User: The target is leucine--tRNA ligase from a Gammaproteobacteria bacterium.

Target sequence: MWNQLGNQNIIIDVEWPEADESLLEKKSIEIAIQINGKLRGQITVDSNLPQIEIEKIAKEQENIRKYIEGKDTKKIIYIDKKLLNFVI

Starting nanobody, numbered sequentially: EVQLVESGGGLVQPGGSLRLSCAASGYSVSGLDVGWYRQAPGKGREFVAAIDTDGETTYADSVKGRFTISRDNSKNTVYLQMNSLRAEDTAVYYCAAMSPDRPGVRYWGQGTQVTVSS

Modelled complex:
Amino acid sequence: MWNQLGNQNIIIDVEWPEADESLLEKKSIEIAIQINGKLRGQITVDSNLPQIEIEKIAKEQENIRKYIEGKDTKKIIYIDKKLLNFVI
Amino acid sequence: EVQLVESGGGLVQPGGSLRLSCAASGYSVSGLDVGWYRQAPGKGREFVAAIDTDGETTYADSVKGRFTISRDNSKNTVYLQMNSLRAEDTAVYYCAAMSPDRPGVRYWGQGTQVTVSS
């Protein structure tokens, strides 16, 4: 395996200016999930989903659901396409 | 600037073990939420485990009981001990950190390959 720079042979995405057209609709994005400001997981969702749908998907994750189930969520902090924080 | 370097990947037989390291520089790991993620060919990158600034750990269901995340502040390093490895664990493993001061901004390492093959 390659090992000279810690890079892999399939590394055409590093600093290469990919034209947006080749990835015109990034179909999914990775959103970090926090509970009370502490990282508890991550979900991969369609980049076009509204916040309410992203919240719904996050709450269905077992490693998230166990913290939220049976508790009132005081507020939800969403940083667009990056982070969803449930304050309980 | 936070920089992360993963190491410890390699080829291992099913049932074997590996220990990955995520060495940080430019910031103290005790002040970061650090997670491990993995990406198998043709799949999206998935969450594996995290350790927060208080030392509380979280695991994806698929690795719970087999993987252990830990932190050594004196070496500014986070570890992922992987036991009972299976072919489905084959992936590039990345560590990433997030500072409470910059929510949503993640600093990624370059990745280390783990291959589980008989």
């Amino acid at each position: 395996m390659w090992n000279q720079l810690g890079n892999q042979n399939i590394i055409i995405d590093v600093e290469w200016p990919e034209a947006d057209e080749s990835l015109l609709e990034k179909k999914s994005i990775e959103i970090a999930i926090q509970i009370n400001g502490k990282l508890r997981g991550q979900i991969t969702v369609d980049s076009n989903l509204p916040q309410i749908e992203i919240e719904k998907i996050a709450k269905e994750q077992e490693n998230i659901r166990k913290y939220i189930e049976g508790k009132d969520t005081k507020k939800i902090i969403y940083i667009d396409k990056k982070l969803l924080n449930f304050v309980i | 600037e936070v920089q992360l370097v993963e190491s410890g990947g390699g080829l291992v037989q099913p049932g074997g073990s590996l220990r990955l390291s995520c060495a940080a520089s430019g910031y103290s790991v005790s002040g970061l939420d650090v997670g491990w993620y993995r990406q198998a060919p043709g799949k999206g990158r998935e969450f594996v485990a995290a350790i927060d600034t208080d030392g509380e750990t979280t695991y994806a269901d698929s690795v719970k009981g087999r993987f252990t995340i830990s932190r050594d502040n004196s070496k500014n390093t986070v570890y992922l001990q992987m036991n009972s490895l299976r072919a489905e664990d084959t992936a590039v493993y990345y560590c990433a950190a997030m500072s409470p001061d910059r929510p949503g901004v993640r600093y990624w390492g370059q990745g280390t390959q783990v291959t589980v093959s008989s």

All structures and binding outcomes here are computed predictions, not measurements.

Would Asp54Trp in the binder likely compromise its hold on the target?

Model: Yes, the predicted hold weakens. Asp54 in CDR2 forms a salt bridge with target Lys38. Bulky, neutral tryptophan cannot replace that pairing, and the candidate has no reliable pose.

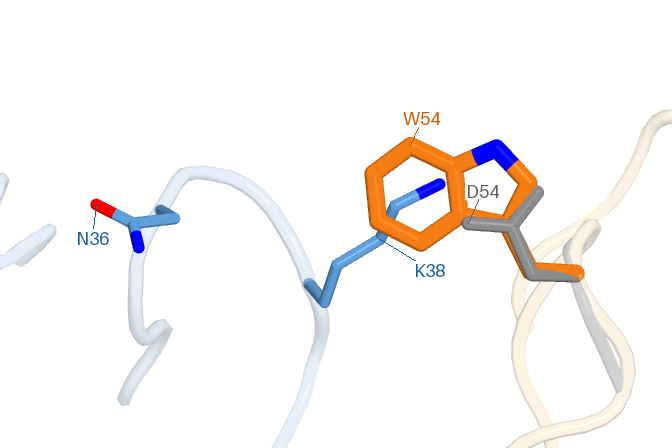
Asp54Trp overlaid on the earlier pose near target Asn36 and Lys38, with the old side chain gray, the new orange and target residues blue. Throughout, dashed lines are the polar contacts of just the one model drawn; the text goes by what most predictions agree on, which may be fewer bonds.

User: Does Arg102Pro with Arg106Gln reduce affinity?

Model: Yes, predicted affinity decreases. In CDR3, Arg102 has no stable contact, while Arg106 hydrogen-bonds to the target's Glu30 backbone and Gln42. The candidate cannot be placed confidently; glutamine may fall short of those partners, or proline may distort the loop.

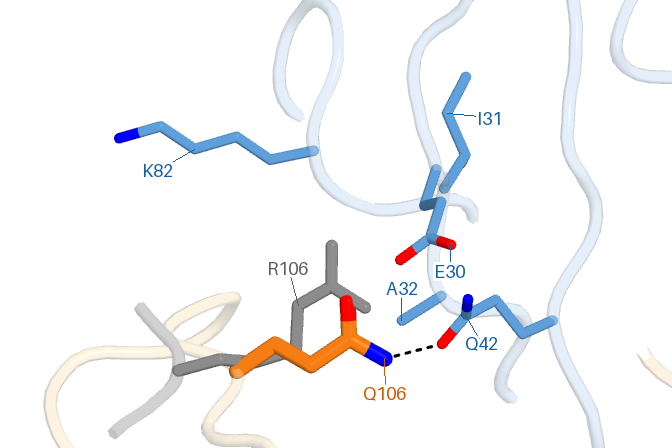
Arg106Gln near target Glu30, Ala32 and Gln42.

User: Is Thr58Glu with Gly104Gln expected to keep, gain or lose binding?

Model: It is expected to lose binding. Thr58 in CDR2 rests against target Arg40 and Asn63, and Gly104 in CDR3 grazes target Ile79, Lys82 and Leu83. Either larger replacement could crowd the interface, but no dependable pose shows which.

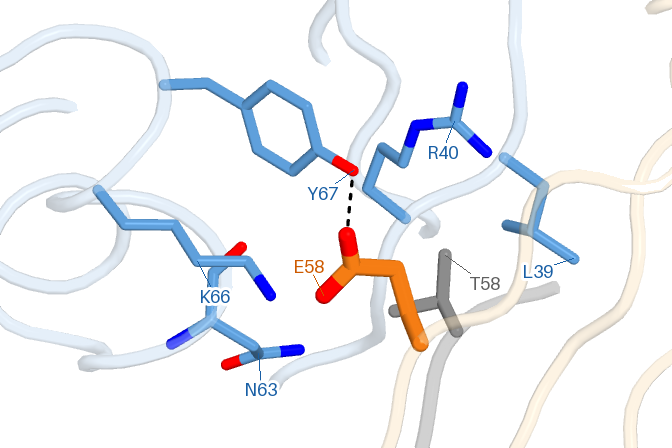
Thr58Glu near target Arg40, Asn63 and Tyr67.

User: Would Asp54Ser compromise the hold?

Model: Unlikely; the predicted hold tightens greatly, making this the incumbent. Serine gives up the salt bridge to target Lys38, while binder framework Phe47 gains contact with target Arg40 and Asn63. The binder may settle differently, though the contacts do not fully explain so large a gain.

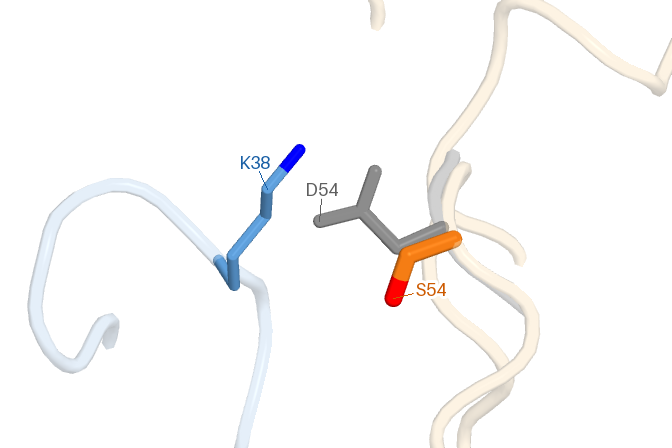
Asp54Ser near target Lys38.

User: Does Tyr59Ser reduce affinity?

Model: No, predicted affinity seems steady, and the incumbent stays. Both side chains at this CDR2 position only brush target Asn63, suggesting that the ring contributes little.

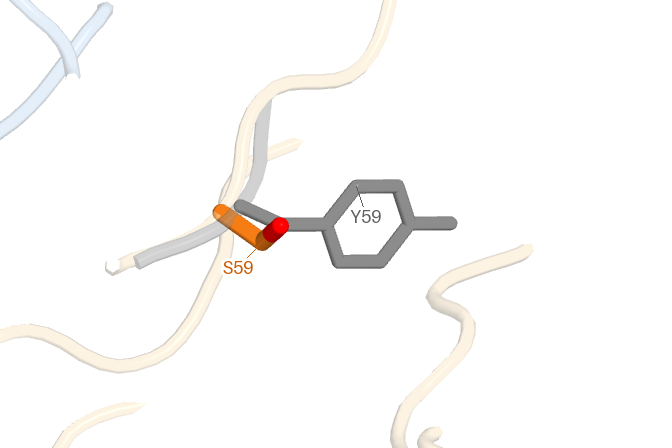
Tyr59Ser, with no target residue close enough to draw.

User: Should Gly104Tyr with Arg106Asn keep, gain or lose binding?

Model: It is predicted to lose heavily. The incumbent's Arg106 lies against target Ala32 and makes its hydrogen bonds, which shorter asparagine may miss. Tyrosine also adds bulk where glycine leaves room. Without a trustworthy pose, neither change can be singled out.

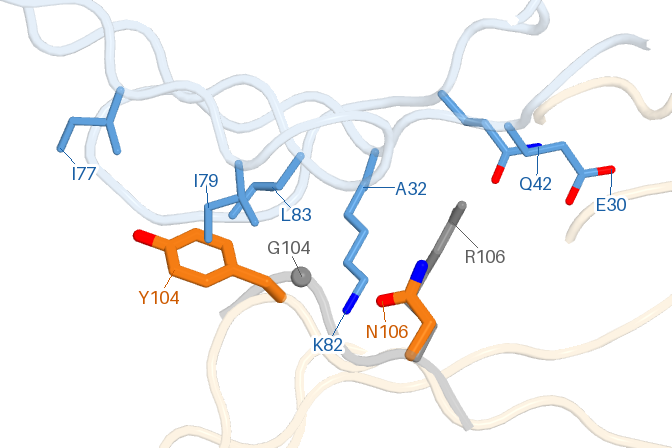
Gly104Tyr and Arg106Asn overlaid on the earlier pose near target Glu30, Gln42, Ile79 and Leu83.

User: Would Thr58Asp with Tyr59Ser compromise the hold?

Model: Unlikely; the modelled hold tightens, and both changes enter the incumbent. Like threonine, Asp58 touches target Arg40 and hydrogen-bonds to target Tyr67. It adds a salt bridge to that arginine, packing against that tyrosine and a hydrogen bond to target Asn63. Ser59 remains peripheral.

Elsewhere, binder Asp52 and Glu56 gain salt bridges to target Lys38, while target Leu39 loses binder Asp33 and gains Phe47. Since Tyr59Ser alone makes little difference, aspartate probably drives the gain.

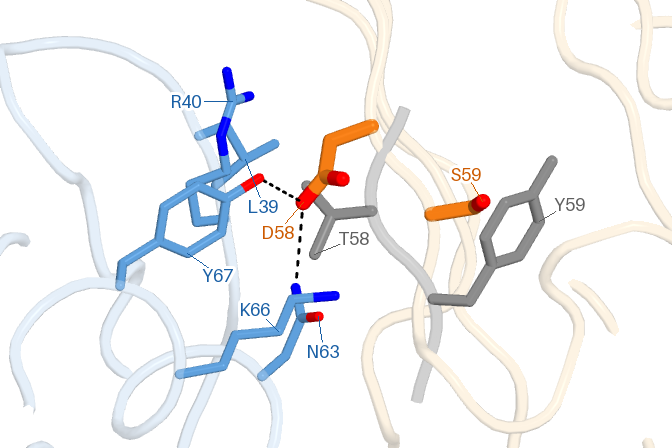
Thr58Asp and Tyr59Ser near target Arg40, Asn63, Lys66 and Tyr67.

User: Does Pro103Ile reduce affinity?

Model: Yes, computed affinity falls. Both residues at this CDR3 position lean on target Ile79, so the contacts do not explain it. Proline's rigidity may help shape the loop.

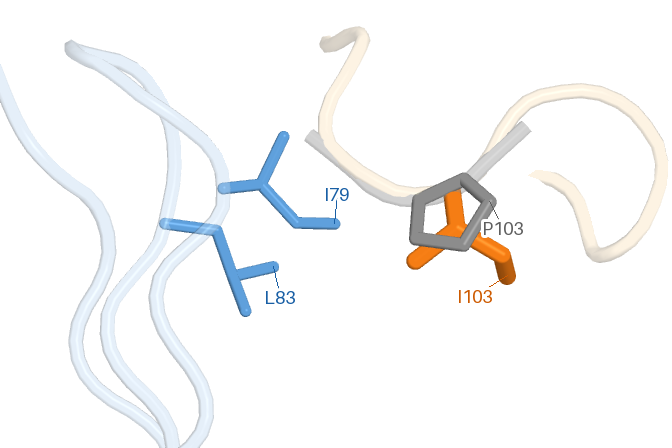
Pro103Ile near target Ile79 and Leu83.

User: Is Asp52Pro with Glu56Asp expected to keep, gain or lose binding?

Model: A large loss is expected. Both original CDR2 acids pair with target Lys38, and Glu56 also reaches target Arg40. Proline removes one charge and aspartate shortens the other's reach, plausibly explaining why no clear pose emerges.

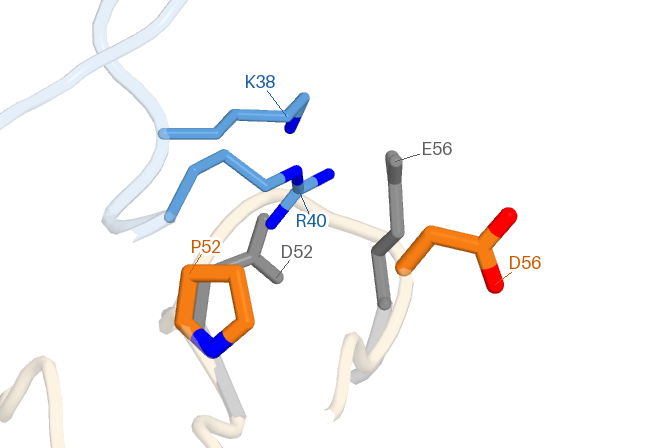
Asp52Pro and Glu56Asp overlaid on the earlier pose near target Lys38 and Arg40.

User: Would Gly35Asn with Asp52Gly compromise the hold?

Model: Yes, the predicted hold weakens severely. Gly35 in CDR1 skims target Leu39, where asparagine may not fit, and glycine cannot maintain Asp52's salt bridge to target Lys38. The candidate's placement is uncertain, and either change could be responsible.

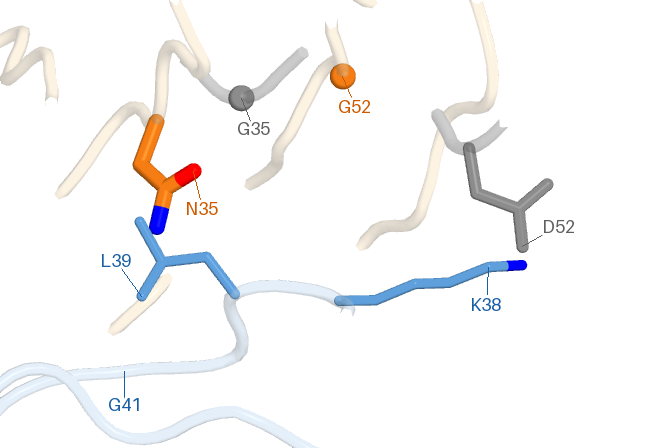
Gly35Asn and Asp52Gly near target Lys38, Leu39 and Gly41.

User: Does Val105Pro reduce affinity?

Model: Yes, predicted affinity drops sharply. Val105 in CDR3 hardly meets target Lys82, so direct contact explains little. The candidate lacks a convincing pose, perhaps because proline constrains the backbone beside binder Arg106.

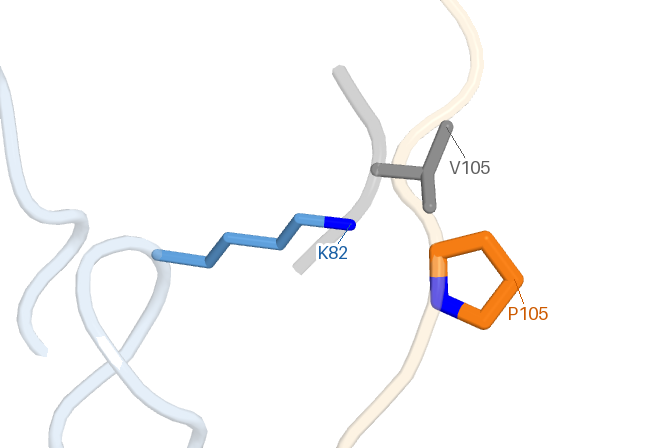
Val105Pro near target Lys82.

User: Should Ser99Arg keep, gain or lose binding?

Model: It is predicted to gain binding and becomes the incumbent. Neither residue at this CDR3 position contacts the target consistently. Binder Asp61 gains contact with target Glu62, but the benefit has no clear explanation and may be indirect.

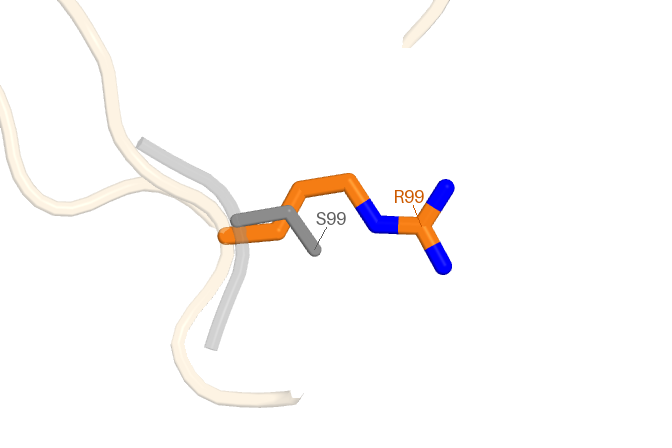
Ser99Arg, with no target residue close enough to draw.

User: Would Asp58Gln compromise the hold?

Model: Yes, the modelled hold is far weaker. Asp58 now forms salt bridges with target Arg40 and Lys66, and hydrogen bonds with target Asn63 and Tyr67. Longer, uncharged glutamine yields no reliable pose, suggesting that this site prefers a compact acid.

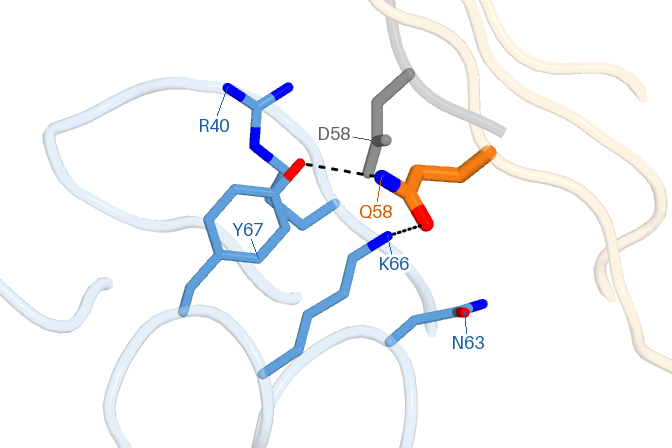
Asp58Gln near target Arg40, Asn63, Lys66 and Tyr67.

User: Does Ala50Glu with Ser54Asp reduce affinity?

Model: Yes, predicted affinity decreases greatly. Ala50 in CDR2 sits against target Leu39, while Ser54 only grazes target Lys38. Pressing charged glutamate against a hydrophobic leucine is a plausible cause, but the pose is uncertain and neither change is isolated on this incumbent.

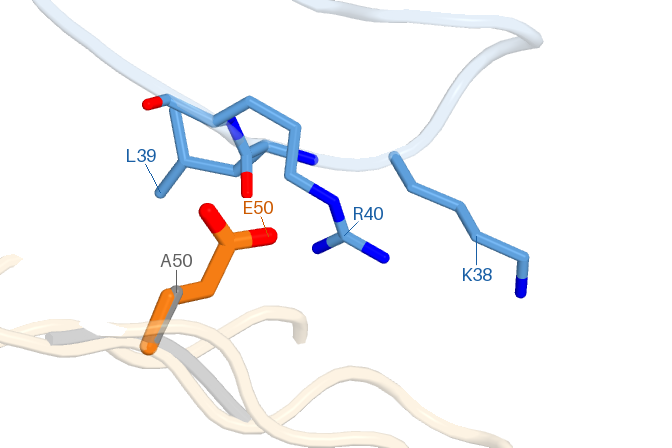
Ala50Glu overlaid on the earlier pose near target Lys38, Leu39 and Arg40.

User: Is Gly35Asp expected to keep, gain or lose binding?

Model: It is expected to lose a great deal. Aspartate presses against target Leu39, which glycine only skims, and the binder shifts. Binder Ala50 leaves that leucine, and framework Arg45 loses its packing against target Glu30 and its backbone hydrogen bond to target Gln42. There seems to be little room for bulk or charge here.

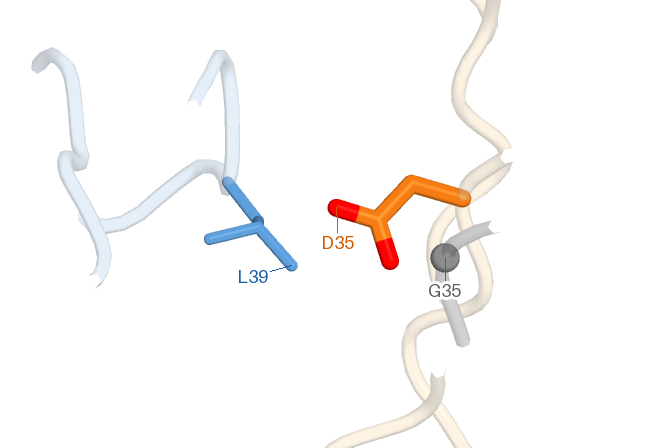
Gly35Asp near target Leu39.

User: Would Gly31Arg with Ser54Asp compromise the hold?

Model: Unlikely; the predicted hold tightens, and both changes are kept. Position 31 in CDR1 has no lasting contact before or after. Asp54 restores the salt bridge to target Lys38. Binder Asp52 now rests against that lysine, moves its salt bridge to target Arg40 and hydrogen-bonds to the target's Leu39 backbone.

Serine is strongly favored at 54 in the starting design, so either the context matters or Arg31 helps indirectly.

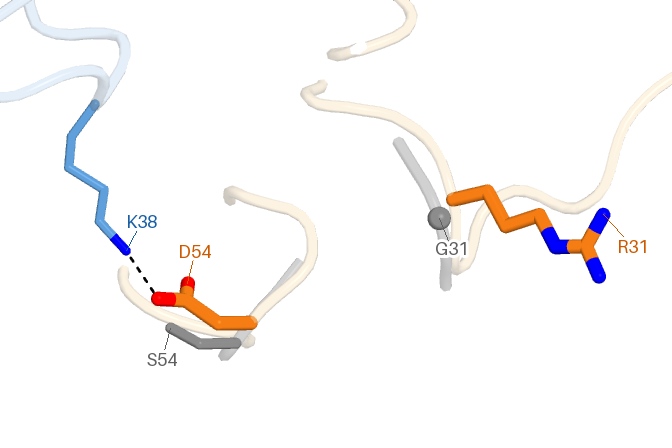
Ser54Asp and Gly31Arg, shown with target Lys38.

User: Does Asp58Thr reduce affinity?

Model: Yes, computed affinity decreases. Threonine touches target Tyr67 and hydrogen-bonds to the target's Arg40 backbone, but forfeits both salt bridges. Binder Asp33 regains target Leu39, while other links disappear, including binder Glu56's bridge to target Lys38. With Ser59 unchanged, this supports a benefit from Asp58 itself.

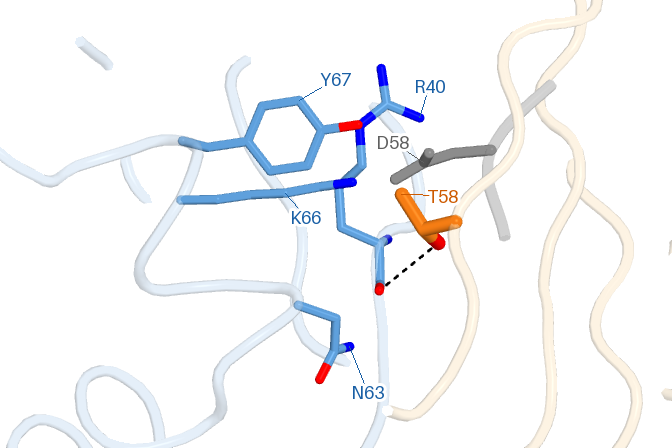
Asp58Thr near target Arg40, Asn63, Lys66 and Tyr67.

User: Which design is best overall?

Model: The incumbent carrying Gly31Arg, Thr58Asp, Tyr59Ser and Ser99Arg, with position 54 back to aspartate, is predicted to bind far better than the start.

Its sequence: EVQLVESGGGLVQPGGSLRLSCAASGYSVSRLDVGWYRQAPGKGREFVAAIDTDGETDSADSVKGRFTISRDNSKNTVYLQMNSLRAEDTAVYYCAAMRPDRPGVRYWGQGTQVTVSS

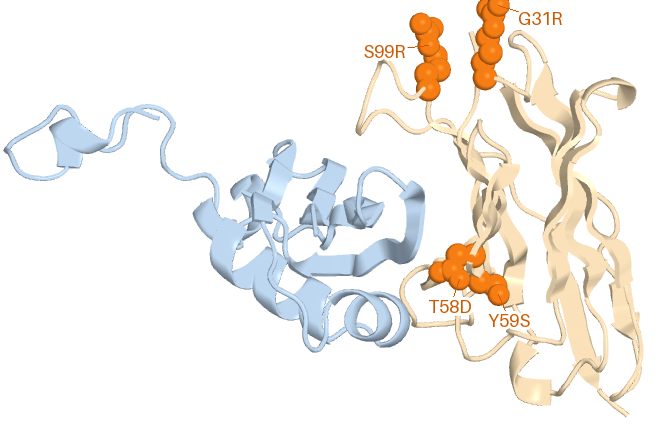
The final complex, with the target pale blue, the binder pale orange and side chains differing from the start as orange spheres.

User: What does this target want from a binder?

Model: The predictions favor an acidic CDR2 facing target Lys38, Arg40 and Lys66. Binder Asp58 has the clearest support, combining short reach with negative charge, and Asp52 and Glu56 extend the network. Position 54 accepts serine or aspartate, apparently depending on context.

Around this patch, the favored binder keeps small Gly35 and Ala50 beside target Leu39, framework contacts through Tyr37, Arg45 and Phe47, hydrophobic Met98 and Pro103 against target Leu83 and Ile79, and long Arg106 reaching target Gln42. Arg99 seems to help indirectly.

The predictions argue against aspartate at binder position 35, tryptophan at 54, glutamine or threonine at 58, isoleucine at 103 and proline at 105. Less certainly, because the changes come in pairs, they disfavor enlarging Ala50 or Gly104 and replacing Asp52, Glu56 or Arg106.